# Side-chain swaps in a minibinder against a Flexivirga glucose transporter subunit

Target, PTS glucose transporter subunit IIA from Flexivirga (possibly a single domain of it): MTTPPLLCPYDGSTVPLADVPDPVLAQGILGGSVALEPERHPGVALAPVGGRVHTRHPHALIIRPADAPATLLHLGVDTVHLQGDGFRSLAEVGDVVAAGDPVVEWDPGFVIEHGLSPVVVVALLDTPPGALAVRPGRYRAGDPLVVSEPGAS

Starting binder, 64 residues: SEEEKRALRKYLEEAKPELRKVFGPEAEVIIDALDVIMEAGLDNPNGVKIMKRIVRMAIRAKLQ

Predicted structure:
Amino acid sequence: MTTPPLLCPYDGSTVPLADVPDPVLAQGILGGSVALEPERHPGVALAPVGGRVHTRHPHALIIRPADAPATLLHLGVDTVHLQGDGFRSLAEVGDVVAAGDPVVEWDPGFVIEHGLSPVVVVALLDTPPGALAVRPGRYRAGDPLVVSEPGAS
Amino acid sequence: SEEEKRALRKYLEEAKPELRKVFGPEAEVIIDALDVIMEAGLDNPNGVKIMKRIVRMAIRAKLQ
């Protein structure tokens, strides 16, 4: 079984998932996940996968591909409390997006200035722990996230 | 079974108010994710485990 590569949504570097300051996200409870510390410049977060936008919040969205697990893109931690400040949605519920399409304008620096973590989490919903094992390192927005193959890593 | 699936859906629906109390406005993201998971995988034991863990976390937080 192969999973298509996810695209990195924003310039950044992987961080240990367990260090994410949210207990649901940090435990990977929703599915196989990767956490990224974003570069601190305003910019555009990209869709990690193609599919239909199922759910949209200023700081988070869920994309449903036809033939792959749904993906949660979550920008920052506790950023729901910013009530959309620092975020501009570029996609609407029901839109069909391609991997790499712009979906949210945001500013990690604004998040940091408000005392919150800007960590980005990408989760493959309803997948076992370890289903998404991204090699640690620095990525650019739009780069394929490298997924470790079973038995090869 | 259909009986087990019906019970799990009822369990999630009854848990949603508690999720909102514990997680505040972020609960809507968690609930949307759980709804997607339950749509795709009521026969998937991983999806059931996910739902139960999140509900259990909310119950534990409330008891503190």

The site on the target was built around strands carrying H54, T55, H57, A60, I62, R64, L72 and H74. Loops supplied I29, L30, H59, A70, L125 and D126, and helical segments added P23, V24, Q27, V80 and H81. The binder had three helices and faced this surface mainly with the second and third.

All structures and outcomes here are computed predictions, unverified by experiment. Each trial was built on and compared with the working design, meaning the best one up to that point. Swaps always refer to the binder.

## Trial 1: V29A

With V29A, predicted binding weakened. The valine, in helix 2, had rested against target H57 and A60, whereas alanine only grazed target H59 and H74. Binder E26 also lost its contacts with that histidine pair, and binder G47 lost its backbone hydrogen bond to target D126. A methyl group was probably too small to keep the helix seated.

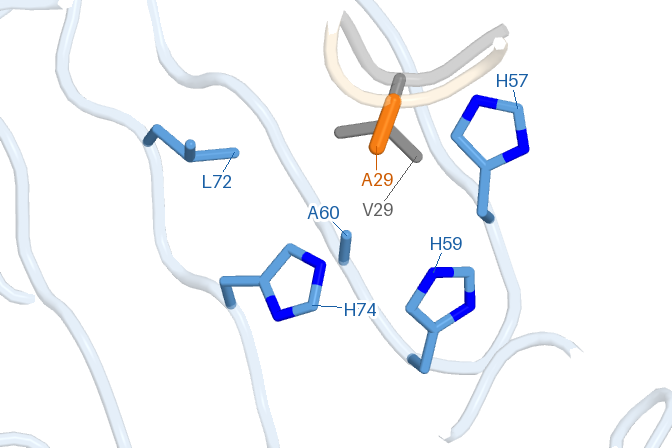
V29A near target H57, H59, A60, L72 and H74, with the old side chain gray, the new one orange and target residues blue. Each close-up shows one of several predicted models, with close polar atoms joined by dashes; the text goes by what most predictions agree on, which may be fewer bonds.

## Trial 2: G47S

With G47S installed, the design was predicted to be an inferior binder. Serine at this helix 3 position kept the backbone hydrogen bond to target D126 and added one from its side chain, while binder I50 also came against D126. These gains did not explain the result, though burying polar groups can cost more than a new hydrogen bond repays.

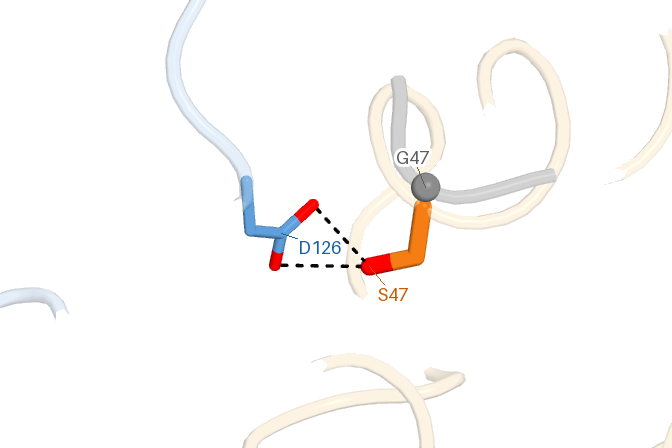
G47S beside target D126.

## Trial 3: E28W

Under E28W, modelled binding was much worse. The glutamate in helix 2 had only brushed target H57, while tryptophan lay against both H57 and H59. More contact evidently did not mean a better fit. A bulky ring may have suited this polar edge poorly, but the contacts showed no clear cause.

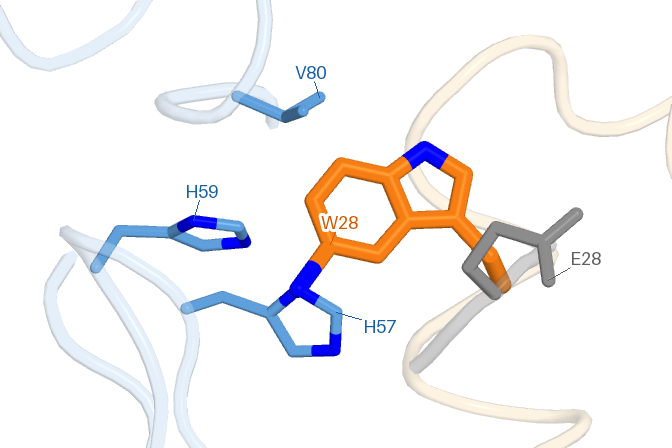
E28W with target H57, H59 and V80.

## Trial 4: E26M

With E26M, predicted binding weakened sharply. The glutamate in helix 2 had hydrogen-bonded to target H59 and H74. Methionine lay against target D22, L25 and H74 but made neither bond. Binder V29 moved from target H57 and A60 to L72 and H74, binder I30 met target V24, and binder I37 left target L125. This suggested that the carboxylate had helped hold the whole helix in register.

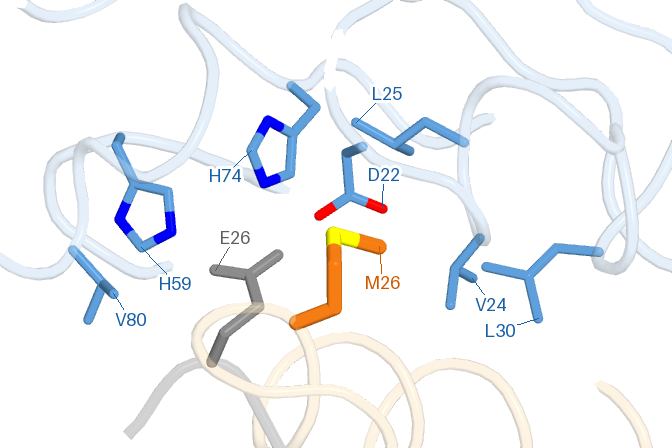
E26M among target D22, V24, L25, L30, H59, H74 and V80.

## Trial 5: E28D

With E28D installed, the model predicted an inferior binder. Aspartate skimmed target H57 just as glutamate had, and the differences lay elsewhere. Binder E26 hydrogen-bonded to the backbone of target D78, which brought two negative charges close together. Binder P25 lost target V80, and binder M57 lost target P23 and V24. A small shift in the pose may thus have been costly, even though the swap preserved charge.

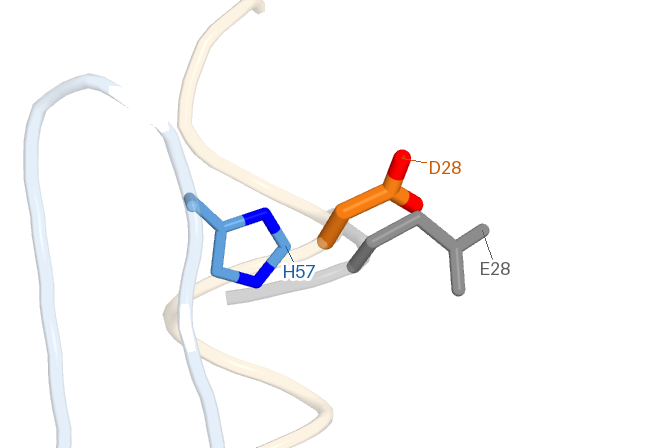
E28D next to target H57.

## Trial 6: P25L and A33L

Under P25L and A33L, both in helix 2, computed binding was far worse. Leucine at 25 touched target V80 and H81, as proline had. Leucine at 33 kept alanine's partners, target L30 and L125, and reached I62 and L72 too, but binder V36 and I37 both came off target L125. The larger residue at 33 may have propped the helix away, although losing the rigid proline could also have mattered.

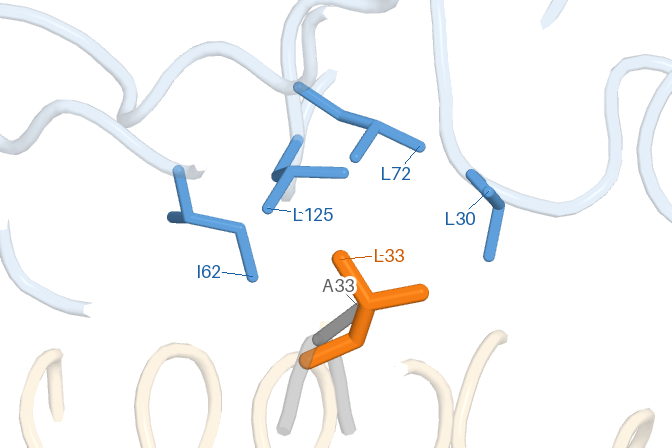
A33L with target L30, I62, L72 and L125.

## Trial 7: E26K and N46Y

With E26K and N46Y, predicted binding weakened. Lysine gave up the hydrogen bonds to target H59 and H74 and formed salt bridges with target D22 and D78. In the binder's loop, tyrosine settled against target T127 and P128, which asparagine had hardly reached.

Binder E39 gained a hydrogen bond to target H54, and binder N44 gained one to the target D126 backbone. However, binder V29 traded target A60 for L72, and binder I37 lost target L125. The resemblance to E26M suggested that the histidine bonds were again missed, though the two swaps could not be separated.

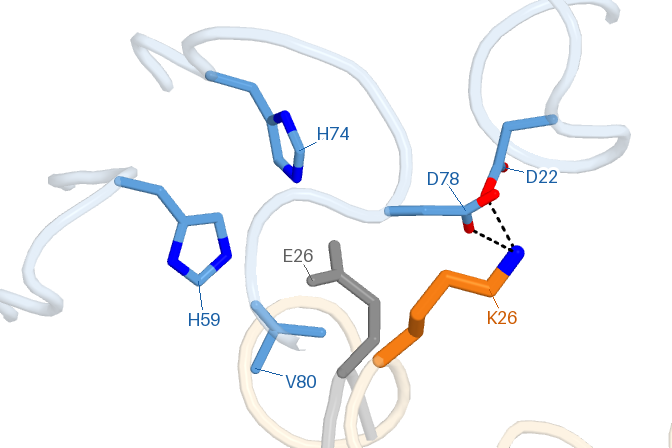
E26K with target D22, H59, H74, D78 and V80.

## Trial 8: K21E

With K21E installed, the design was predicted to be a superior binder, and it became the working design. Neither residue at this helix 1 position made lasting contact with the target, so the interface offered no explanation. A longer-range effect of reversing the charge was possible but unproven.

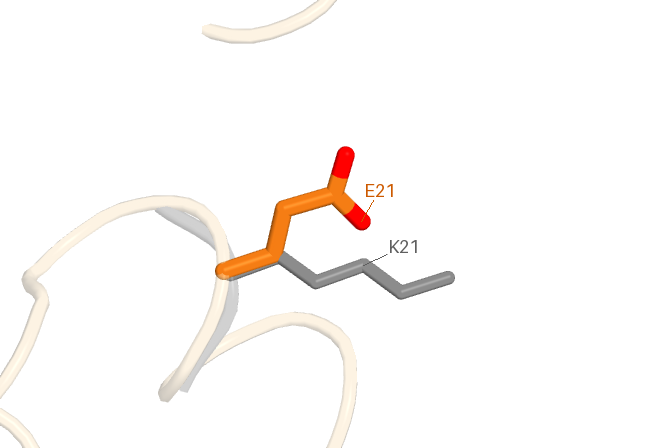
K21E, with no target residue close enough to be drawn.

## Trial 9: D32L and A33G

Under D32L and A33G, predicted binding was much worse, and the model could not place the binder reliably. In helix 2, D32 had leaned on target T55 and hydrogen-bonded to target H57, while A33 had nestled against target L30 and L125. Leucine cannot make that hydrogen bond, and glycine both removes a methyl group and loosens helices. Either swap could have been responsible.

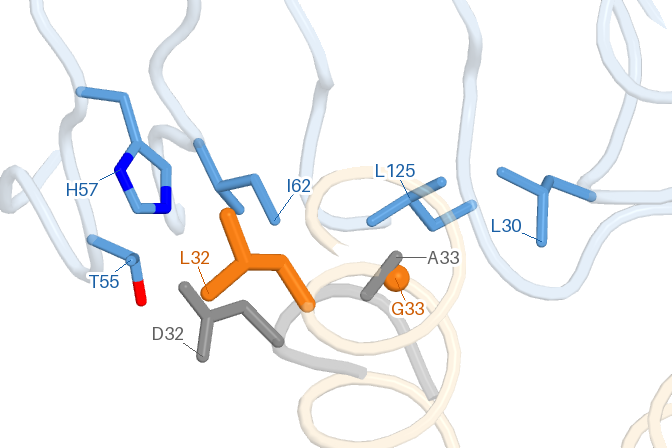
D32L and A33G with target L30, T55, H57, I62 and L125.

## Trial 10: R53W

With R53W, predicted binding improved, and the swap joined K21E in the working design. The arginine in helix 3 had hydrogen-bonded to target Q27 and lain against target I29, yet tryptophan kept no regular contact with the target.

Elsewhere, binder I37 gained target L30, binder A40 met target D126, and binder A61 met target P23. Binder I50 left target I29 and L30, and binder E26 no longer pressed against target H74 but kept its hydrogen bonds. Any benefit was probably indirect, arising from how the helices settled.

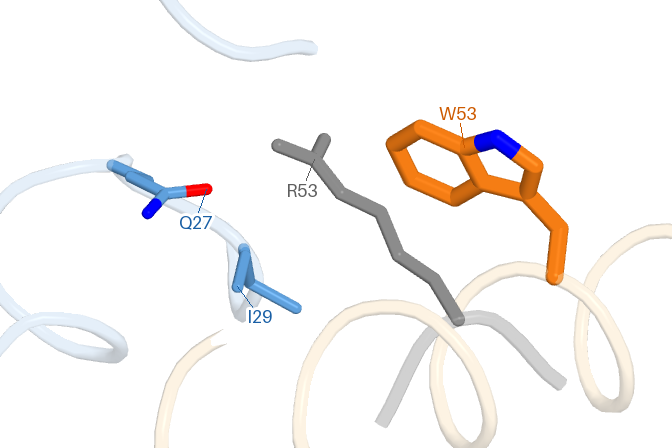
R53W near target Q27 and I29.

## Trial 11: E26Y

With E26Y installed, the design was predicted to be a far inferior binder, and no trustworthy bound arrangement emerged. The swap removed the carboxylate that had bonded to target H59 and H74. Tyrosine has a hydroxyl, but its large, uncharged ring probably could not reproduce that geometry.

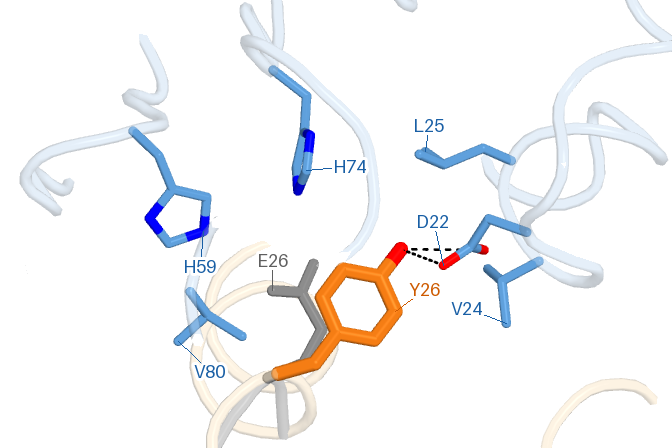
E26Y among target D22, V24, L25, H59, H74 and V80.

## Trial 12: E21K

Under E21K, modelled binding was essentially unaffected, and the working design kept E21. The restored lysine, like the glutamate, stayed clear of the target. Undoing trial 8 had no evident cost now that W53 was present, so the earlier gain was either dependent on context or not very robust.

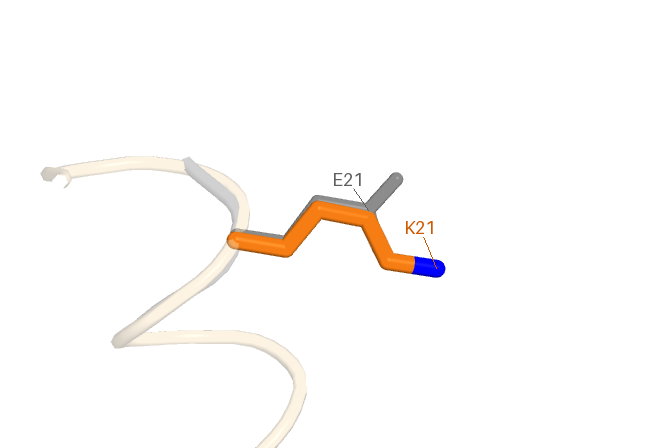
E21K, with no target residue near enough to show.

## Trial 13: E26Y and A40Y

With E26Y and A40Y, predicted binding weakened greatly, and the binder's placement was again uncertain. The swaps replaced the glutamate bonded to target H59 and H74 and, farther along helix 2, the alanine touching target D126. Since E26Y alone had behaved similarly, the trial showed only that A40Y did not rescue it.

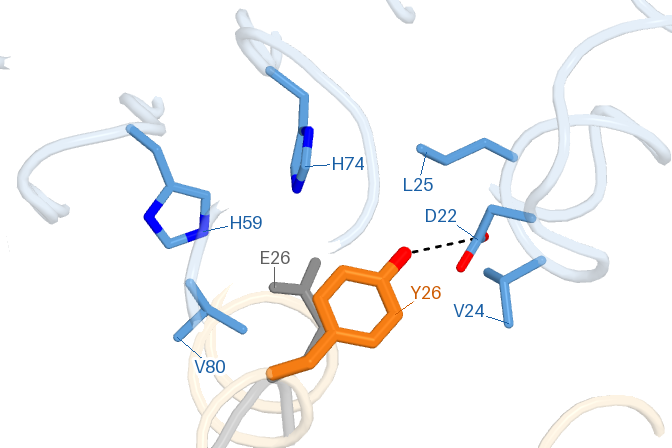
E26Y with target D22, V24, L25, H59, H74 and V80.

## Trial 14: E4N and E26Y

With E4N and E26Y installed, the model predicted a far inferior binder. Position 4, in helix 1, was out of contact before and after. This time tyrosine had a defined place, hydrogen-bonded to target D22 and resting against D22 and H74, but the bonds to target H59 and H74 were gone. Binder V36 gained target I62, while binder I37 lost target L30 and binder A40 lost target D126. Given trial 11, E26Y was the likely cause.

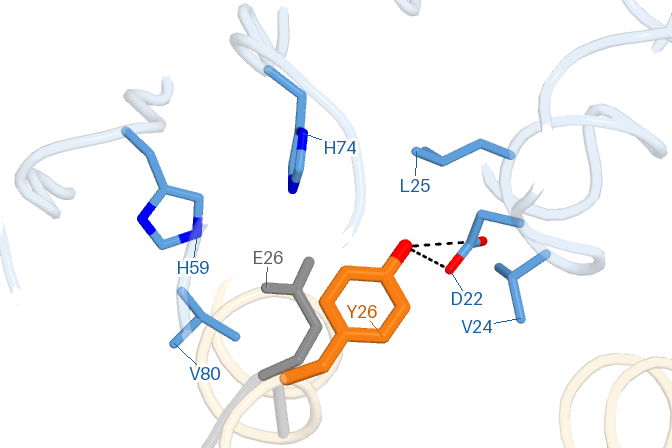
E26Y shown against target D22, V24, L25, H59, H74 and V80.

## Trial 15: A58E

Under A58E, computed binding was far worse. The alanine in helix 3 had sat just at the edge of target V24 and I29, while glutamate only brushed target Q27. Binder I50 and W53 moved onto target I29 as binder M57 left it, and binder I37 and A40 lost target L125 and D126, respectively. A longer, charged side chain beside this hydrophobic patch probably displaced the binder.

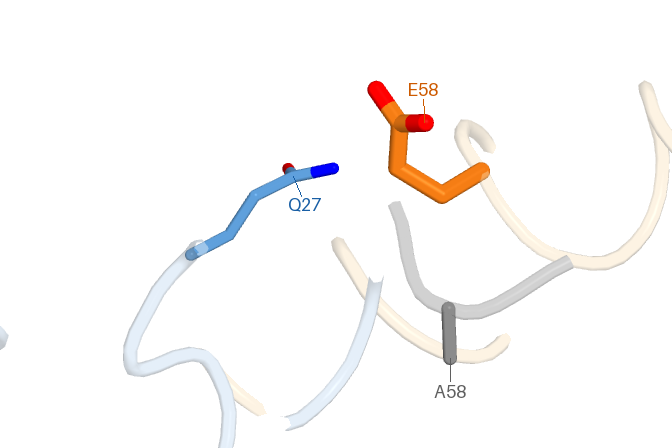
A58E near target Q27, with the old binder laid onto the new pose.

## Trial 16: A61K

With A61K, predicted binding weakened sharply. The alanine, near the end of helix 3, had fitted against target P23, whereas lysine found no stable partner. Binder M57 lost target I29 and binder A40 lost target D126, although binder V36 gained target I62. A proline ring offers a charged amine nothing to pair with, so a small nonpolar residue was plausibly the better match.

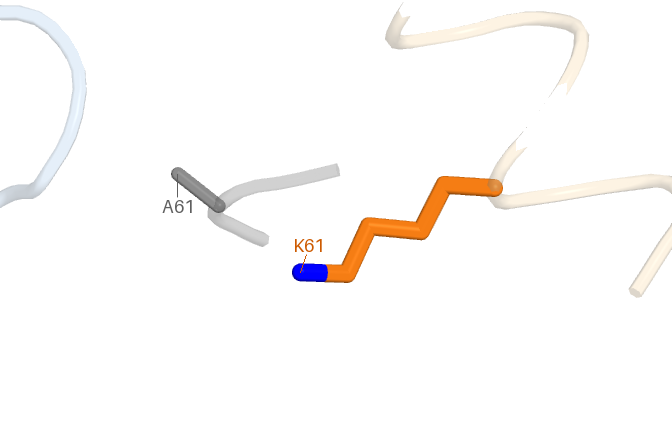
A61K, with the old binder laid onto the new pose and no target residue close enough to be drawn.

## Trial 17: E4N and M57K

With E4N and M57K installed, the design was predicted to be a superior binder, and both swaps entered the working design. Position 4 remained away from the target. In helix 3, lysine lay against target I29 as methionine had, presumably using its hydrocarbon stem while its charge stayed in solvent. The unchanged contacts did not explain the gain, and neither swap could be credited alone.

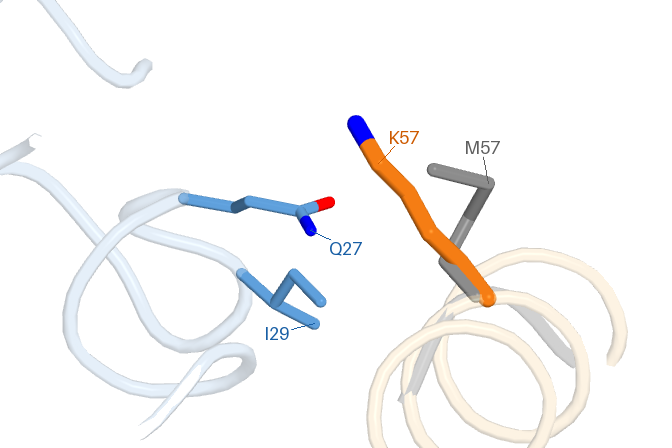
M57K beside target Q27 and I29.

## Trial 18: N46E and K57M

Under N46E and K57M, predicted binding was about the same, so the working design stayed as it was. Neither residue at loop position 46 held onto the target, and the restored methionine still touched target I29. Position 57 seemed to accept either long side chain, although N46E could have masked a difference.

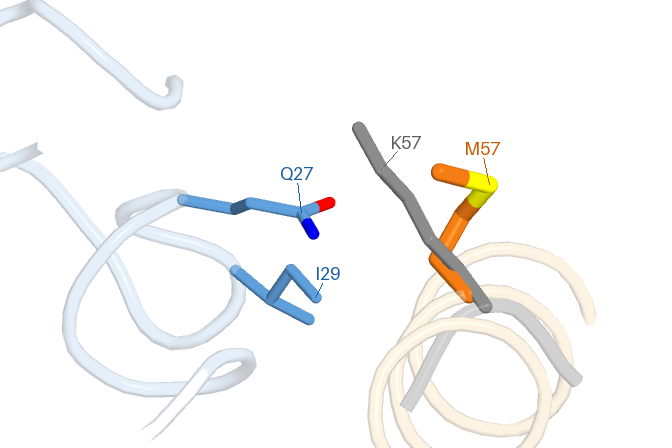
K57M beside target Q27 and I29.

## Trial 19: E39R

With E39R, predicted binding held steady, and the swap was not kept. This helix 2 glutamate had formed a salt bridge with target R64 in the starting design, but by now it was only in glancing contact. Arginine put a positive charge near R64 at no evident cost, perhaps because both flexible side chains could stay solvated.

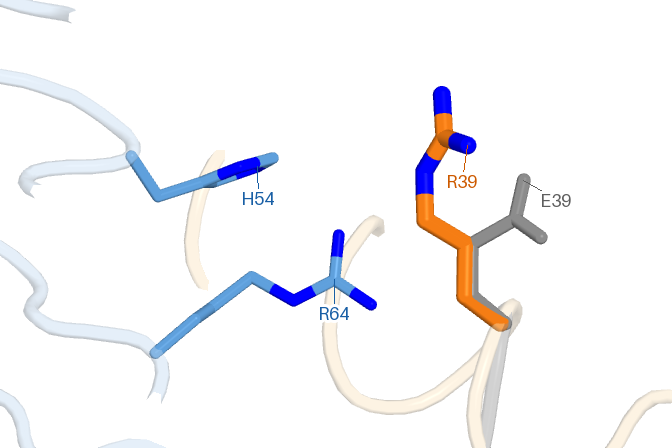
E39R near target H54 and R64.

## The final design and what the target wants

The best design overall came from trial 17 and carried E4N, K21E, R53W and M57K: SEENKRALRKYLEEAKPELREVFGPEAEVIIDALDVIMEAGLDNPNGVKIMKWIVRKAIRAKLQ

It was predicted to bind far better than the starting design, and its interface was modelled with confidence. Of the four swapped positions, only 57 consistently touched the target.

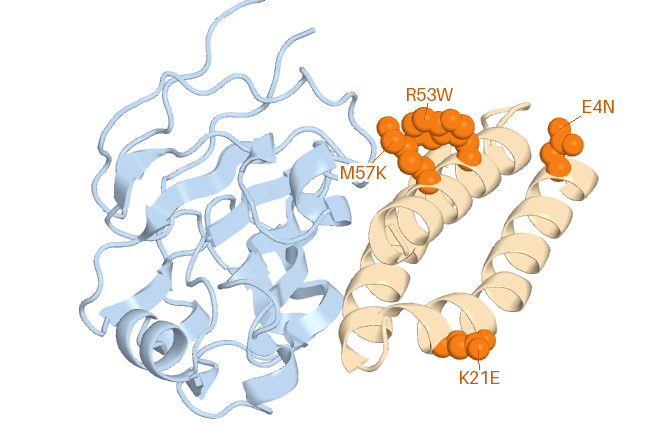
The whole final complex, with the target pale blue, the binder pale orange and side chains that differ from the start as orange spheres.

The predictions favored an interface carried by binder helix 2. The clearest preference was for glutamate at 26, hydrogen-bonded to target H59 and H74. Valine at 29 against target H57 and A60 did better than alanine, and glutamate at 28 did better than aspartate or tryptophan. Paired swaps gave weaker support for proline at 25 against target V80 and H81, aspartate at 32 bonded to target H57, and alanine at 33 against target L30 and L125. Binder F23 on target V24, and binder V36 and I37 around target L125, supplied hydrophobic contact but were never varied.

In helix 3, the predictions favored glycine over serine at 47, tryptophan over arginine at 53, and alanine at 58 and 61 near target P23, V24 and I29. Position 57 appeared to take either lysine or methionine against target I29, and positions 21 and 39 tolerated either charge in the later designs.

The predictions argued against giving up the histidine hydrogen bonds, putting long charged residues in place of the alanines at 58 and 61, and adding bulk to helix 2 merely to touch more of the target.